Substitutions in a minibinder against a YCII-related protein

The target is a bacterial YCII-related domain-containing protein.

Target sequence: MNHYLVLLIRRPQLDPAVVPLHLAYLERLRGEGRVQLSGGFSDKSGGAYLLHAADLAEATALVHQDPAHVSGGWDITVHEWLAH

Starting binder sequence: SLTPKEKLNKQLLPFAPYFQTIEDIEEKAEENPDEEKIEEWIEKTQESIEKGEALVEKFLKELSDPAQRQQVEIVAEGIVAAGKRLKAELRAKQ

The two are predicted to dock like this:
Amino acid sequence: MNHYLVLLIRRPQLDPAVVPLHLAYLERLRGEGRVQLSGGFSDKSGGAYLLHAADLAEATALVHQDPAHVSGGWDITVHEWLAH
Amino acid sequence: SLTPKEKLNKQLLPFAPYFQTIEDIEEKAEENPDEEKIEEWIEKTQESIEKGEALVEKFLKELSDPAQRQQVEIVAEGIVAAGKRLKAELRAKQ
């Protein structure tokens, strides 16, 4: 499994009611061992989560299932993270 | 026909209060561990799980698109997982 850093930056048109749905998605992924660490930035500009996947294609597919992605309220990027 | 955002609002947003309730209880229990309220919090957490499960069952009877069905299941499973974790944490405090 490789590590993917997923960054989420809030857009002005973000619907706050989507946030609990996004968090529910992350809770499921954490229970499956797919998310190791997640949280919001202290300035509230967005957040990040650390995703485990076999490759970038799988990581991207998991991110595309996130209600945050579906809603379009965040600018989301996915980065393979060569962490040690 | 509905836009992707309108579909999200109609299908997923009704689940939001159940997850929010679980988070609110978790926060209360962390800030003010009140042994007299633990049973009440366990019951409320279980109600949110059951409401989430009932809502997904209802939507799966109405939805035929596999992607929409998967999205509804994903969110409901998150609610159930969070609720079960919270109940275990609350029971450990009894």
């Amino acid at each position: 499994m490789n590590h993917y850093l997923v960054l989420l930056i809030r857009r002005p048109q973000l619907d706050p009611a989507v946030v609990p749905l996004h968090l529910a998605y992350l809770e499921r992924l954490r229970g499956e061992g797919r998310v190791q660490l997640s949280g919001g930035f202290s300035d509230k500009s967005g957040g990040a989560y650390l995703l485990h996947a076999a490759d970038l294609a799988e990581a991207t597919a998991l991110v595309h299932q996130d209600p945050a992605h579906v809603s379009g309220g965040w600018d989301i990027t996915v980065h393979e993270w060569l962490a040690h | 026909s509905l836009t992707p955002k309108e579909k999200l609002n109609k299908q997923l947003l009704p689940f939001a209060p159940y997850f929010q309730t679980i988070e609110d209880i978790e926060e209360k229990a962390e800030e003010n561990p009140d042994e007299e309220k633990i049973e009440e919090w366990i019951e409320k957490t279980q109600e949110s799980i059951e409401k989430g499960e009932a809502l997904v069952e209802k939507f799966l009877k109405e939805l035929s698109d596999p992607a929409q069905r998967q999205q509804v299941e994903i969110v409901a499973e998150g609610i159930v997982a969070a609720g079960k974790r919270l109940k275990a944490e609350l029971r450990a405090k009894q």

Nothing here is measured; all structures and effects on binding are computed predictions.

Step 1. When L12F/G78K is modeled, the complex with the target is greatly destabilized. In the starting binder, L12 in helix 1 rests against target P67, and G78 in helix 3 grazes target A24, E27 and R28. The variant cannot be placed reliably. Either larger side chain might crowd the interface, and the starting design stays.

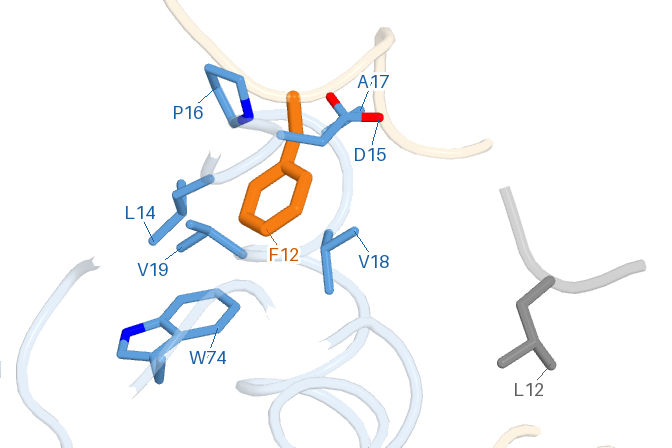
L12F laid onto the earlier design's pose, with the old side chain gray, the new one orange and target residues, including D15, A17 and V18, blue. Each close-up shows one of several predicted models, with close polar atoms joined by dashes; some don't hold up in repeat predictions, and the text doesn't count them.

Step 2. As a result of E77W, predicted affinity decreases. Binder E77 in helix 3 lies against target R28 and forms a salt bridge with it. The variant's position is uncertain, but a bulky, neutral tryptophan cannot pair charges with arginine, which may explain the loss. E77 stays.

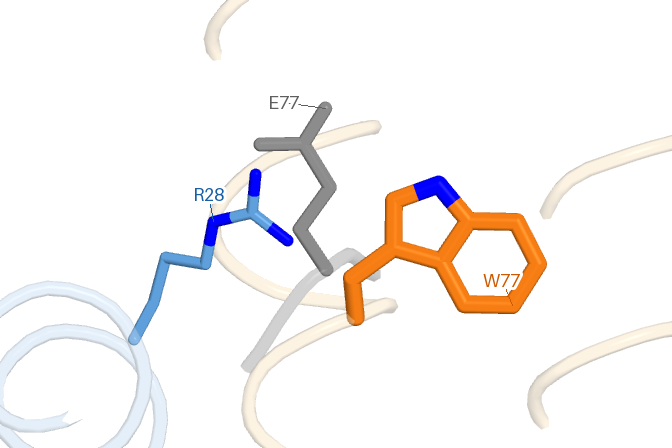
E77W beside target R28.

Step 3. The I79F/R85Q variant is predicted to bind far more weakly than the best design so far and is dropped. In helix 3, binder I79 only brushes target A24, while R85 forms a salt bridge with target E27. No dependable arrangement emerges for the variant, so the added bulk and the lost charge both remain possible causes.

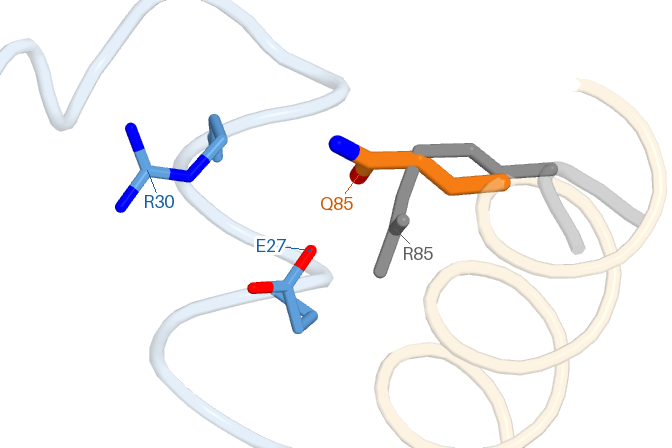
R85Q with target E27 and R30.

Step 4. It would seem that N9S/A82G leaves predicted affinity much higher. In helix 1, binder N9 skims target D15, whereas S9 skims target V18 and S71. In helix 3, A82 sits against target E27, which G82 hardly reaches, and binder Q20 gains contact with target P20. Smaller side chains may let the helices settle better, though their effects cannot be separated. Both substitutions carry forward.

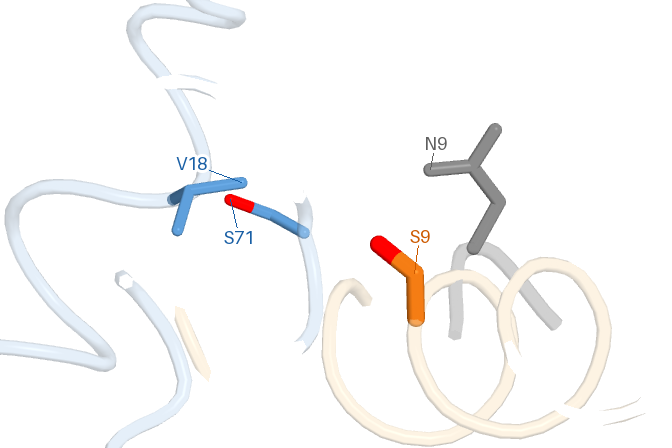
N9S near target V18 and S71, with the earlier binder laid onto the variant's pose.

Step 5. When I74V/A81H is modeled, the stability of the complex is about unchanged. In helix 3, valine keeps the contacts of I74 with target Y25 and R28 but loses Q65. A81 scarcely meets target E27, while H81 hydrogen bonds to it and lies against both E27 and G31. The loss and gain may cancel, and neither substitution is kept.

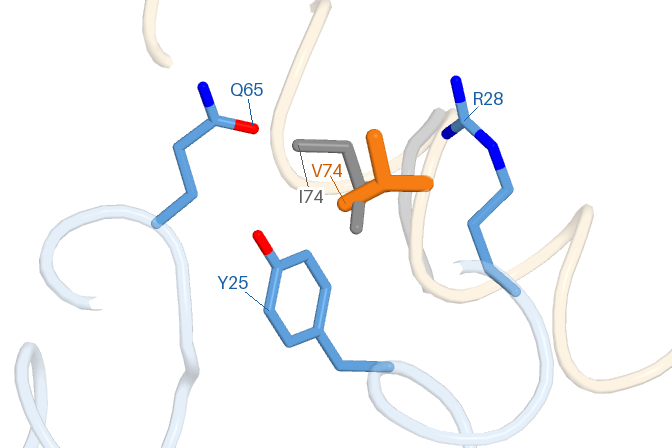
I74V with target Y25, R28 and Q65.

Step 6. As a result of L13A/E23D, modeled affinity falls. In helix 1, L13 rests on target A17 and E23 on target L23. Afterward, binder A13 only grazes target L21, and D23 hardly reaches L23. Shortening these side chains plausibly gives up useful packing, and the pair is set aside.

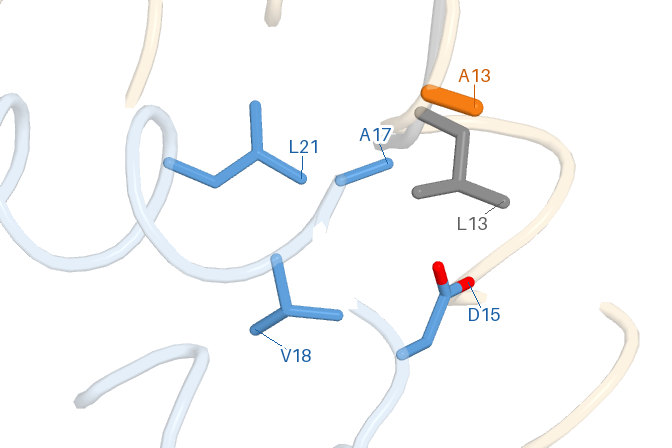
L13A with target D15, A17, V18 and L21.

Step 7. The F19M/E26R variant is a far stronger predicted binder than the best design so far. In helix 1, M19 retains the contacts of F19 with target P20, L23 and A24, but not E27. Binder E26 has no consistent partner, whereas R26 forms a salt bridge with target E27. Elsewhere, binder E23 comes near the like charge of target E27, R85 settles against the similarly positive target R30, and E77 keeps only its salt bridge to target R28. A flexible nonpolar chain on the hydrophobic patch and a positive charge by the glutamate may both help. The pair carries forward.

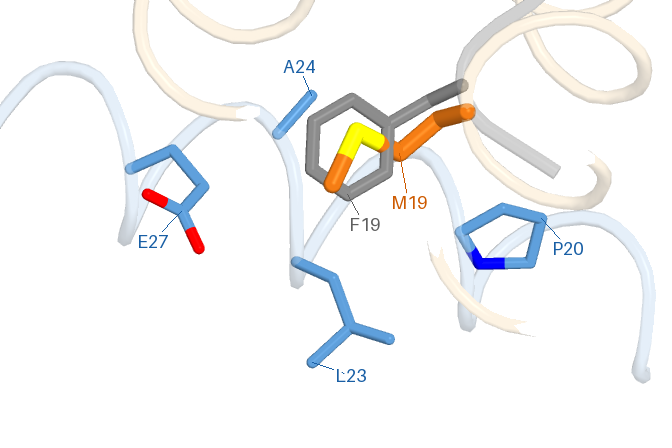
F19M with target P20, L23, A24 and E27.

Step 8. It would seem that E77D/Q94L leaves predicted affinity about where it was. The shorter D77 preserves the salt bridge with target R28 and also packs against it, suggesting that either acid suits this site. Binder position 94, in a loop, has no lasting target contact with either side chain. The variant is not adopted.

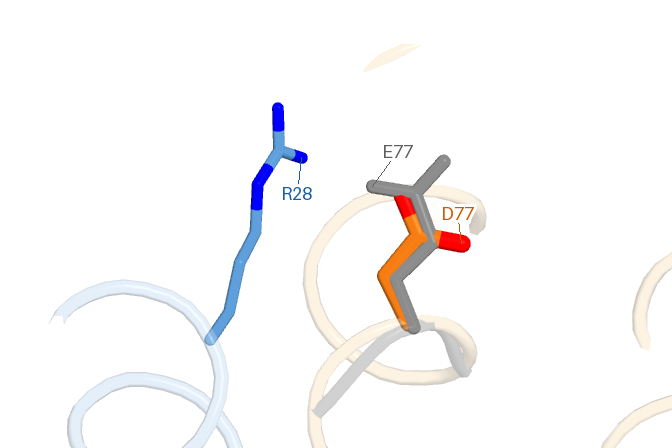
E77D beside target R28.

Step 9. When S9M/E77D is modeled, the complex is stabilized. Binder S9 by now has no steady partner, but the longer, nonpolar M9 reaches target V18, V70 and S71. D77 again packs and pairs with target R28. Binder I74 regains target Q65, while L12 loses target L21. E77D made little difference in its previous pairing, which hints at the methionine, although S9M is not tested alone. Both carry forward.

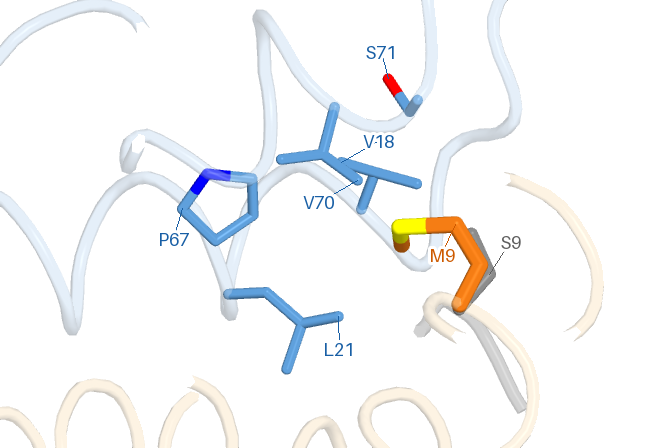
S9M with target V18, L21, P67, V70 and S71.

Step 10. As a result of L12F/E23R, computed affinity decreases. F12 adds target L21 to the P67 contact made by leucine, and R23 stays on target L23 while removing the like-charge pairing with target E27. These look favorable locally, but binder Q71 loses its hydrogen bond to the backbone of target Q65, and I74 also loses Q65. That cost in helix 3 may outweigh the gains, and the pair is dropped.

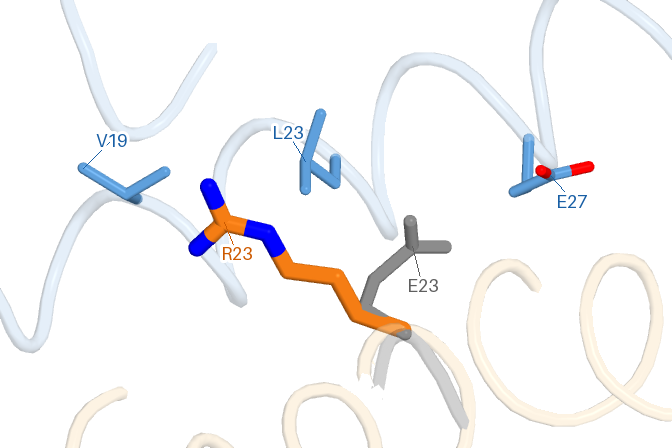
E23R with target V19, L23 and E27.

Step 11. The L12Y/R85Y variant is expected to bind far more weakly than the best design so far. Y12 touches target L21 as well as P67, and the hydrogen bond from binder Q71 disappears again. Y85 gives up the arginine's salt bridge with target E27 and only brushes target R30. Losing polar links at both ends of the helix 3 contact could explain so large a drop. Neither substitution is kept.

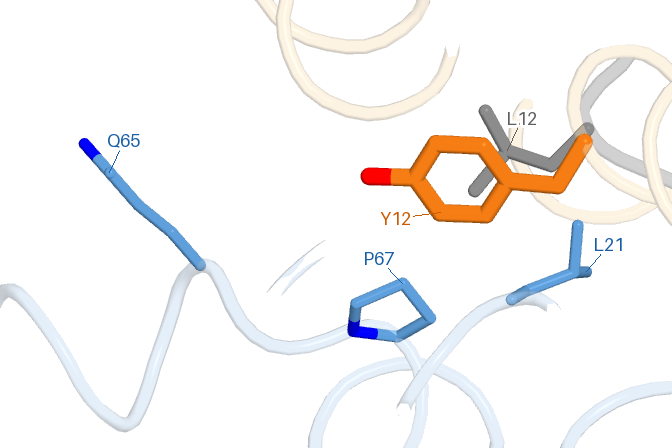
L12Y with target L21, Q65 and P67.

Step 12. It would seem that L8I leaves predicted affinity higher. Both side chains at this helix 1 position lie against target V70. Binder L12 regains target L21, while A16 loses target P20. Isoleucine branches closer to the backbone and may seat the helix a little differently, but the contacts do not clearly explain the gain. L8I carries forward.

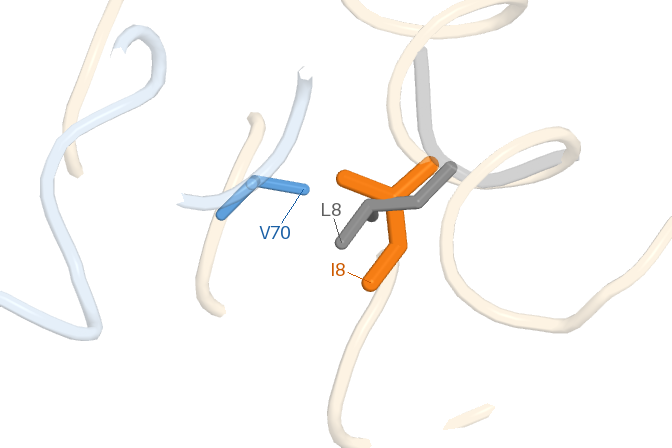
L8I beside target V70.

Step 13. When F15P is modeled, the complex is strongly destabilized. Binder F15 only skims target L21, and P15 has no consistent target contact. Binder K5 and I8 both lose target V70, although V75 gains target L21. Proline lacks the backbone amide hydrogen that a helix relies on, so it probably distorts helix 1. F15 stays.

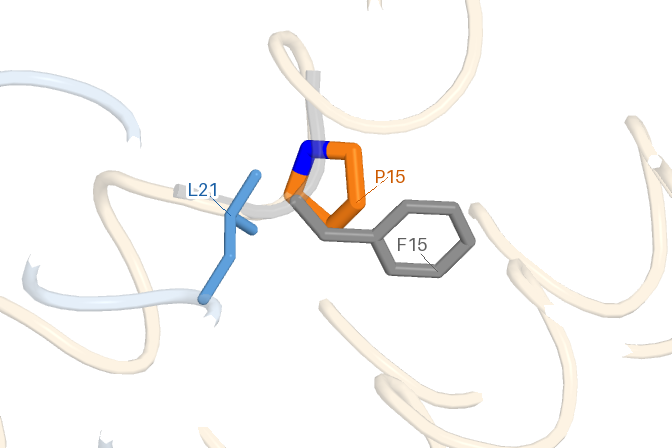
F15P near target L21.

Step 14. With F15L, predicted affinity roughly holds. Leucine grazes target L21 just as phenylalanine does, and binder A16 recovers target P20. This suggests that position 15 needs a residue compatible with the helix more than it needs a ring. The substitution is not adopted.

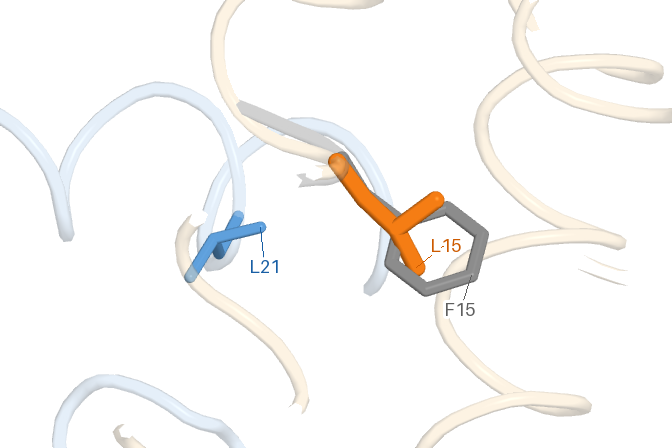
F15L near target L21.

Step 15. The K5W/L12W variant is a weaker predicted binder than the best design so far. In helix 1, K5 rests on target V70; W5 keeps that contact, hydrogen bonds to the V70 backbone and reaches target S71. W12 adds V70 to its target partners L21 and P67. However, binder M9 loses V70 and S71, and Q71 loses its hydrogen bond to target Q65. The large rings appear to displace existing contacts, and both are dropped.

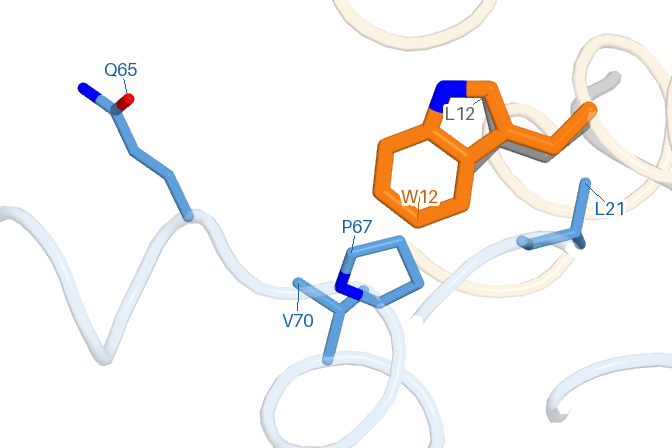
L12W with target L21, Q65, P67 and V70.

Step 16. It would seem that A16F/G82D leaves modeled affinity much lower. Binder A16 in helix 1 sits against target L21, and G82 lies just within reach of target E27. The variant has no trustworthy placement. Phenylalanine may not fit where alanine does, and aspartate may be repelled by E27, but neither is tested alone. The pair is discarded.

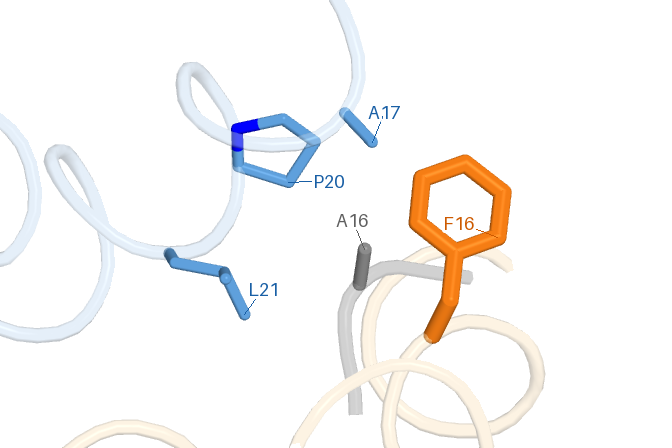
A16F with target A17, P20 and L21.

Step 17. When L12F/L13R is modeled, the complex is destabilized. F12 reaches target V70 in addition to L21 and P67, and R13 keeps the leucine's contact with target A17 while forming a salt bridge with target D15. Binder K5 gains target S71 and A16 gains target A17, but M9 loses target V18 and Q71 again loses its hydrogen bond to target Q65. That bond is missing from every reliably placed variant with a ring at position 12, suggesting that bulk there shifts helix 3. Neither substitution is kept.

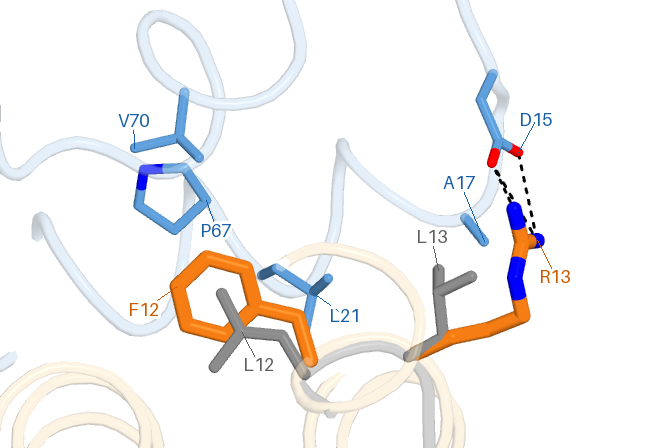
L12F/L13R with target D15, A17, L21, P67 and V70.

The best design overall is the one from step 12. It differs from the start by L8I/N9M/F19M/E26R/E77D/A82G and is predicted to bind far better, with a confidently modeled interface.

Final binder sequence: SLTPKEKIMKQLLPFAPYMQTIEDIREKAEENPDEEKIEEWIEKTQESIEKGEALVEKFLKELSDPAQRQQVEIVADGIVAGGKRLKAELRAKQ

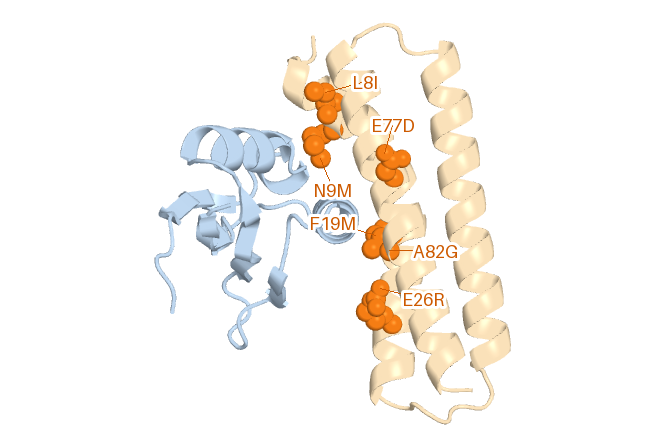
The final complex, with the target pale blue, the binder pale orange and the side chains that differ from the start as orange spheres.

For this target, the predictions favor medium-sized nonpolar side chains along binder helix 1: I8 on target V70, M9 on V18, V70 and S71, L12 on L21 and P67, L13 on A17, and M19 on P20, L23 and A24. In helix 3, they favor I74 against target Y25, R28 and Q65, with Q71 hydrogen bonded to the Q65 backbone. They also favor complementary charges, with binder R26 and R85 facing target E27 and either acid at binder position 77 facing target R28.

Small residues appear preferable at binder positions 16, 78 and 82, though that evidence comes from paired substitutions. The predictions disfavor proline at 15 and tryptophan at 77, as well as every tested pair that removes R85 or places an aromatic ring at 12. Extra contacts do not appear to pay when they displace the packing and polar links that hold both helices on the target.